The binder covers a mostly helical patch on a bacterial DUF1905 domain-containing protein, where acidic side chains lie beside exposed hydrophobic ones and the N-terminal strand runs along one edge.

Target sequence: MVFTFTAPLWLWNGKGAWHFVTLPQDESSIIRMAVPRRGWGSVRVKARVGEAVWSTSIFPDSKAGAYLLPVKAEIRNAEGLAVGEPVTVTLSLDL

Starting nanobody: QVQLVESGGGMVQPGGSLRLSCAASGFFPFQKPTSWVRRAPGKGPEWVSSIISDFATRLYADSVKGRFTISRDNAKNTLYLQMNSLKPEDTALYYCAKHTSRKRHRKTDWGQGTQVTVSS

Here is the predicted structure of the unmutated complex.
């Protein structure tokens, strides 16, 4: 499964300065259906933003009804990403 | 309430083609994600394909990519799956599904399924 979306980068208001993009709800629903319901609810992905490619996990957020993609400092620095900026992400899931 | 009815299944030789249909009865807005899921004998459900946002995004499982094409006719409330280059491993009961998310509740509506058998 491979898809592309654009979403704003946002800063978590808790500890650790976590940065996320929120996946669209429709794609999140398909991922939830396609993933086996065993395990901890996170899904391994390969992410691409610009020229940066990395492996990480997306996490369900029941309040948003969607998955969250963490965007680590290495990626934000490499691609010049700032909070509030729309970010175009390509995700690859082995489903 | 939505009722989904699949049709178009049958027996076909390897390399053959089938077109599955899923007709919605009642008031069924196909503007939400709709999917094909299959269940082979003795196995759990396997996601096959989905269509999102009025044909803007079509998603396929790796095992069917390049062989299957999902489409939707919103005027007829009908979801389609064109299956080409069929293989014995495509043998399964094929269901259409509609996904609905309201607040913290998710609901999936399923059809009864249509049998596809690929055998010599």
């Amino acid at each position: 499964m491979v898809f592309t979306f654009t979403a704003p980068l946002w800063l978590w208001n808790g500890k650790g300065a976590w940065h996320f993009v929120t996946l669209p709800q429709d794609e999140s629903s398909i991922i939830r259906m396609a993933v086996p319901r065993r395990g901890w609810g996170s899904v391994r992905v390969k992410a691409r933003v610009g020229e940066a490619v990395w492996s990480t996990s997306i996490f369900p957020d029941s309040k948003a009804g969607a998955y969250l993609l963490p965007v680590k400092a290495e990626i934000r620095n490499a691609e010049g990403l700032a909070v509030g900026e729309p970010v175009t992400v390509t995700l690859s899931l082995d489903l | 309430q939505v009722q989904l009815v699949e049709s178009g299944g049958g027996m076909v030789q390897p390399g053959g083609s089938l077109r599955l249909s899923c007709a919605a009865s009642g008031f069924f807005p196909f503007q939400k994600p709709t999917s094909w899921v299959r269940r082979a004998p003795g196995k759990g459900p396997e996601w096959v394909s989905s269509i999102i946002s009025d044909f803007a995004t079509r998603l396929y499982a790796d095992s069917v990519k390049g062989r299957f094409t999902i489409s939707r006719d919103n005027a007829k409330n009908t979801l389609y799956l064109q299956m080409n280059s069929l293989k014995p491993e495509d043998t399964a009961l094929y269901y259409c599904a509609k996904h609905t998310s309201r607040k913290r509740h998710r609901k999936t509506d399923w059809g009864q399924g249509t049998q596809v058998t690929v055998s010599s």

Numbering is sequential along each chain, not by an antibody scheme. Initially, the binder's P33 and I52 lie against target D26 and I30, while its framework residues V37, W47 and W110 gather around target M33. Structures and outcomes are computed, not measured, with each effect drawn from a comparison of predicted interfaces.

## Variant 1: S50Q+L59I

S50Q+L59I, both in CDR2, ranks worse than the starting design. Originally S50 rests on target I30, and L59 on target M1 and I30. The variant yields no reliable pose, and the effects of the two mutations cannot be separated.

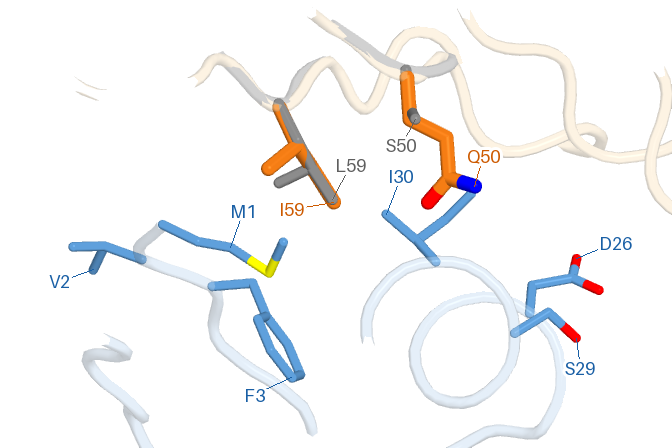
S50Q+L59I laid onto the earlier pose near target M1, F3 and I30, with old side chains gray, new ones orange and target residues blue. Dashes in these pictures mark polar contacts in a single prediction; only those that persist from model to model count as bonds in the text.

## Variant 2: S35Y

Predicted binding is weaker with S35Y in CDR1. The serine just grazes target I30 and M33. A tyrosine ring may be too large for that space, though the variant cannot be placed with confidence.

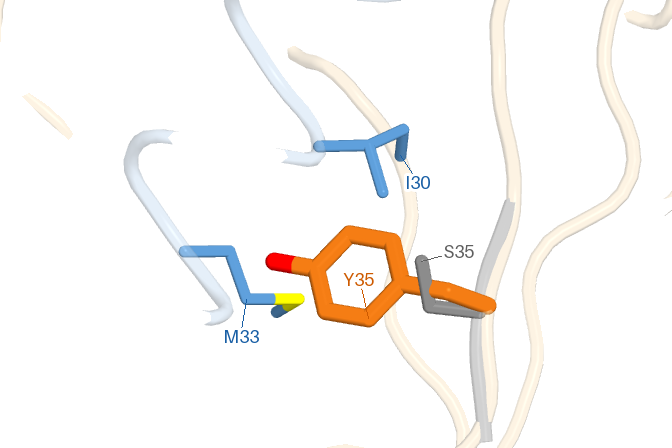
S35Y laid onto the earlier pose, beside target I30 and M33.

## Variant 3: T108I

T108I in CDR3 ranks better and becomes the running best. Threonine hardly reaches target M33, whereas isoleucine settles against it, and binder H99 gains a hydrogen bond to target S29. A fully nonpolar side chain probably suits the methionine better.

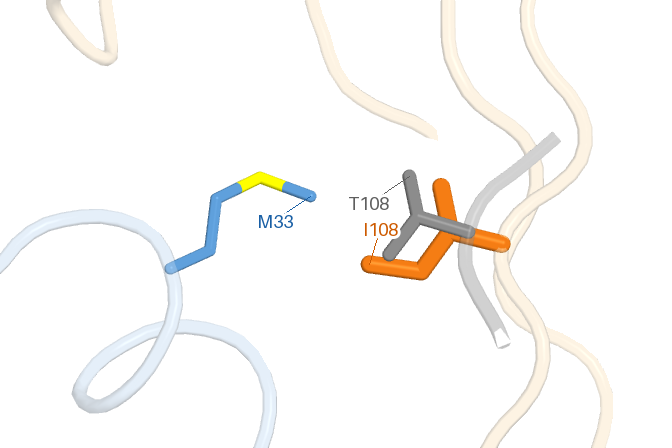
T108I next to target M33.

## Variant 4: I108V

I108V leaves the ranking about the same, so isoleucine stays. Valine is a carbon shorter and only brushes target M33, but the looser contact has no clear cost.

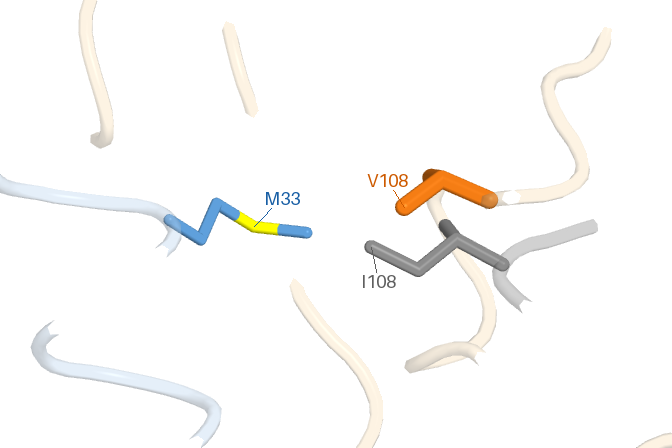
I108V next to target M33.

## Variant 5: F55R

With F55R in CDR2 the design ranks higher, and the mutation is carried forward. Neither residue holds a steady contact with the target here, so contacts do not explain the gain. Removing an exposed aromatic ring is one possible reason.

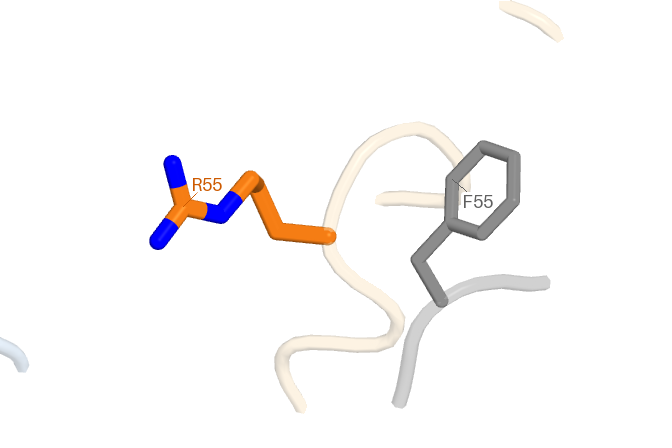
F55R, with no target residue close enough to be drawn.

## Variant 6: P33L+I108W

P33L+I108W, in CDR1 and CDR3, strengthens predicted binding and becomes the running best. L33 keeps the proline's contacts with target D26 and I30, while the broad W108 ring covers target S29 as well as M33.

Elsewhere, binder K32 meets target D26 and binder R55 forms a salt bridge with target E27, although binder D54 now approaches the like-charged D26. Binder S35, I52 and L59 loosen from target M33, I30 and M1, respectively. Larger hydrophobic side chains may fit the helix better, but neither mutation can be credited alone.

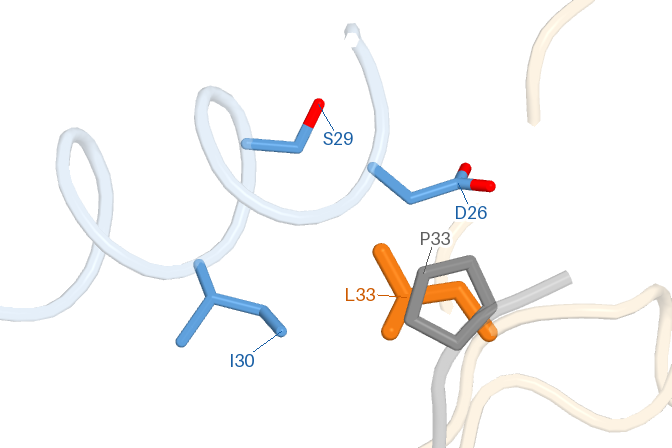
P33L beside target D26, S29 and I30.

## Variant 7: R55N+H99S

R55N+H99S, in CDR2 and CDR3, ranks lower and is dropped. The shorter side chains give up the R55 salt bridge to target E27 and the H99 contact with target S29. Binder K32 also loses its packing and salt bridge with target D26. Either mutation could be responsible.

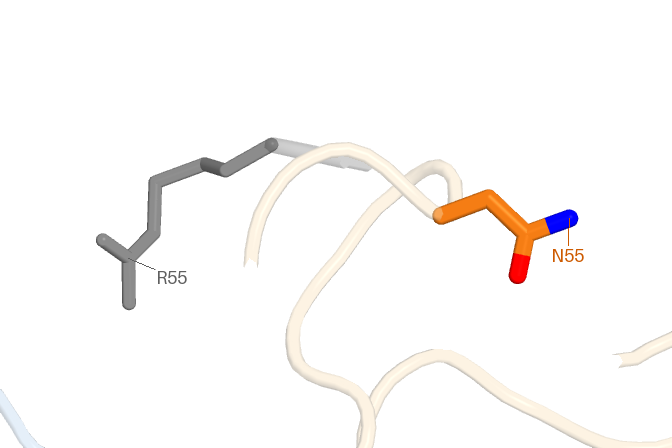
R55N, with the old binder laid onto the new pose and no target residue near enough to draw.

## Variant 8: S35G+W108P

The design ranks far worse with S35G+W108P. No dependable pose emerges to show what replaces the W108 contacts with target S29 and M33. Proline removes the large ring and constrains CDR3, while glycine may loosen the backbone at the end of CDR1; their shares of the loss are unknown.

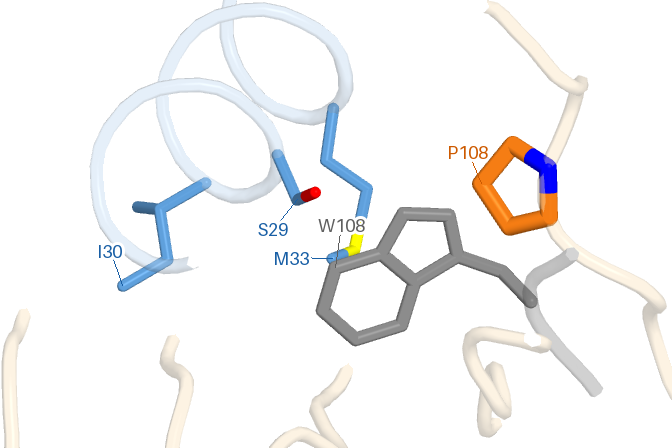
W108P with target S29, I30 and M33.

## Variant 9: L59I

On its own, L59I ranks worse than the running best. Leucine lightly touches target M1, V2, F3, E27 and I30. Isoleucine sits more firmly on M1, and binder R55 gains a salt bridge to target D26. These gains do not account for the decline; branching nearer the backbone may fit less well.

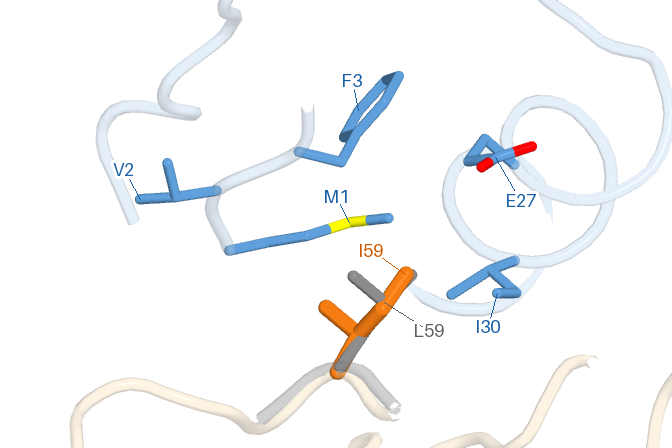
L59I among target M1, V2, F3, E27 and I30.

## Variant 10: I52L

Predicted binding is essentially unchanged by I52L in CDR2, and I52 is retained. Both isomers lie against target D26 and E27. Binder S53 gains hydrogen bonding to D26, while binder K32 loses its hold there and binder W47 leaves target A34. These shifts may roughly cancel.

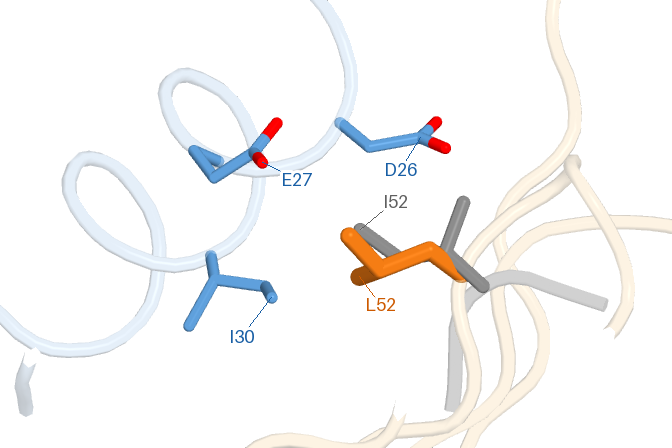
I52L beside target D26, E27 and I30.

## Variant 11: R106I

R106I in CDR3 makes predicted binding much weaker. Arginine only skims target Q25, A64 and G65, and isoleucine is similarly loose against target S29 and G65. Binder R55 adds a salt bridge to target D26. The contacts leave so large a drop unexplained, though arginine's charge or polarity may matter.

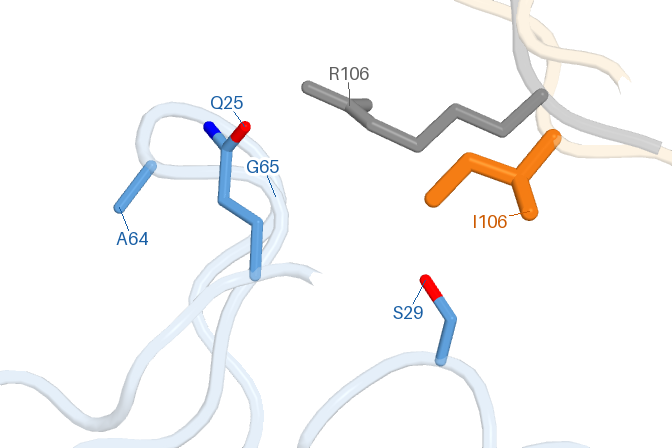
R106I near target Q25, S29, A64 and G65.

## Variant 12: S50W

S50W ranks far lower. Serine rests on target I30, while tryptophan also reaches target M1 and F3, with the binder in a different pose. The likely reading is that the original arrangement has no room for the ring.

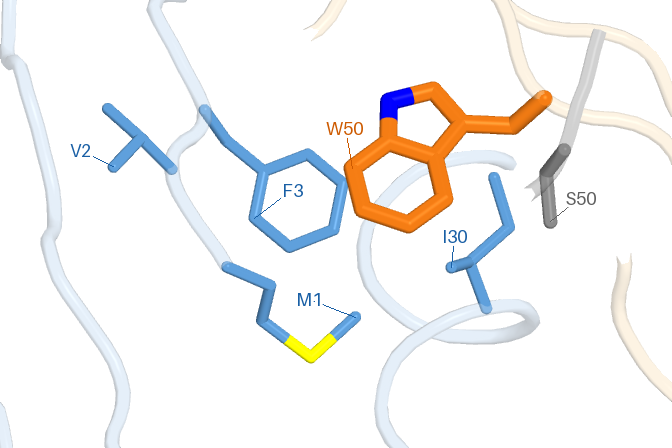
S50W with target M1, V2, F3 and I30.

## Variant 13: R55S

R55S ranks about level with the running best, which keeps its arginine. Serine makes no lasting target contact, so the salt bridge to target E27 appears dispensable. This hints that F55R helped by removing phenylalanine, and that R55N+H99S suffered from losing the histidine, although H99S is not tested alone.

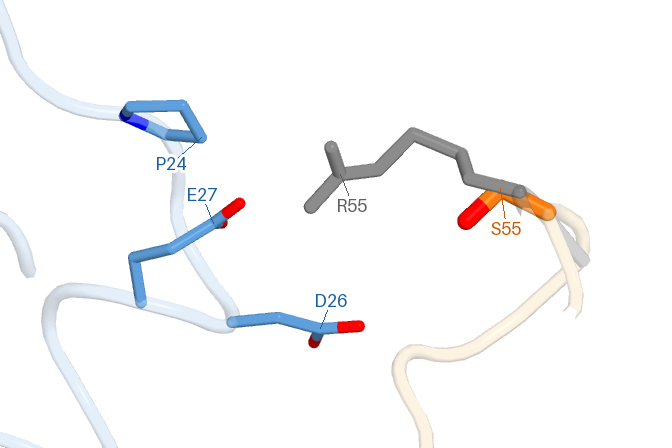
R55S near target P24, D26 and E27.

## Variant 14: R106F

Predicted binding weakens with R106F. Phenylalanine presses against target S29, R32 and G65, where arginine made only glancing contacts, and binder R55 gains a salt bridge to target D26. The added packing may be why it fares less badly than isoleucine, yet it does not seem to replace what the charged side chain offers.

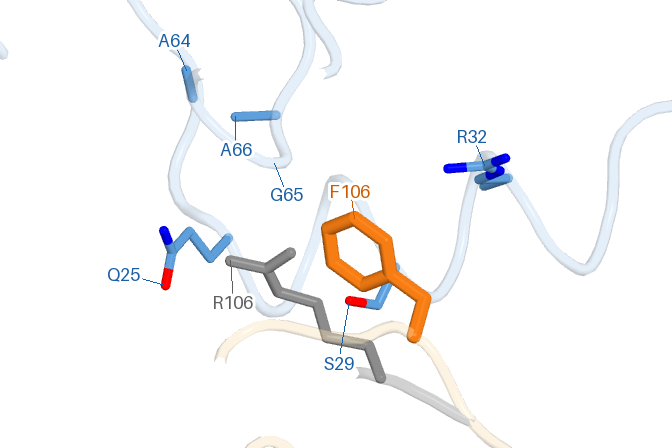
R106F among target Q25, S29, R32 and G65.

## Variant 15: S50H

With S50H, the design ranks far worse. Its placement on the target is uncertain, so no new contacts can be read. A rigid ring probably crowds the spot where serine meets target I30.

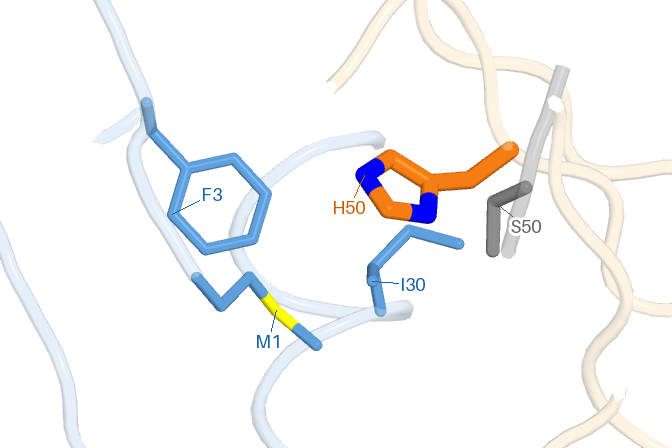
S50H near target M1, F3 and I30.

## Variant 16: S50L

S50L gives much weaker predicted binding. Leucine still contacts target I30, but binder W47 loses that residue, and binder I52 shifts onto it from target D26 and E27. New contacts from binder S35 to target M33 and binder H99 to target S29 do not compensate. Even hydrophobic bulk appears to displace the neighbours here.

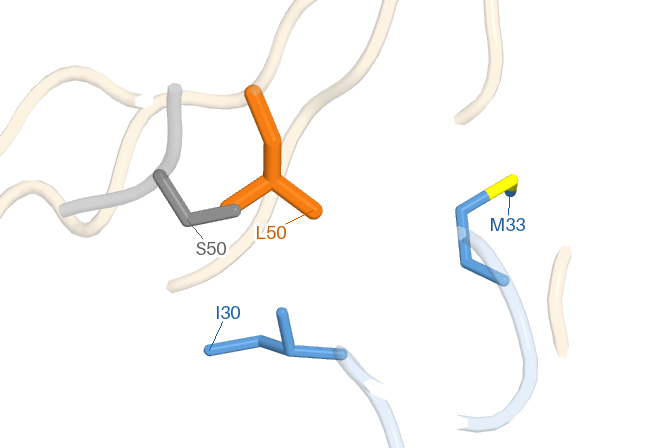
S50L beside target I30 and M33.

## What the target asks of a binder

The best design overall is variant 6, which carries P33L+F55R+T108W relative to the start. It ranks far better than the starting design, and its interface is predicted with confidence.

Final sequence: QVQLVESGGGMVQPGGSLRLSCAASGFFPFQKLTSWVRRAPGKGPEWVSSIISDRATRLYADSVKGRFTISRDNAKNTLYLQMNSLKPEDTALYYCAKHTSRKRHRKWDWGQGTQVTVSS

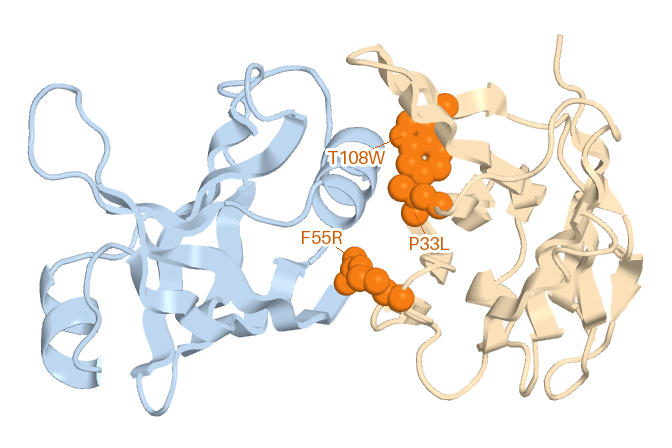
The final complex, with the target pale blue, the binder pale orange and the side chains changed by P33L+F55R+T108W as orange spheres.

The predictions favor hydrophobic cover over target I30 and M33, supplied by binder L33 and W47 on the former and V37, W108 and W110 on the latter. Binder position 108 does well with a nonpolar side chain, though the evidence for tryptophan there and leucine at 33 comes only as a pair. Binder H99, against target S29, looks worth keeping.

Around target D26 and E27, the binder presents K32, I52 and R55. The predictions are more tolerant here: position 52 accepts isoleucine or leucine, and 55 does about as well with serine as with arginine. They prefer leucine to isoleucine at binder position 59, and arginine to either hydrophobic replacement at 106, despite the light contacts at both sites.

They also favor small serines at binder positions 35 and 50. The changes to avoid are bulk at either, especially 50, a hydrophobic residue at 106, and glycine at 35 combined with proline at 108.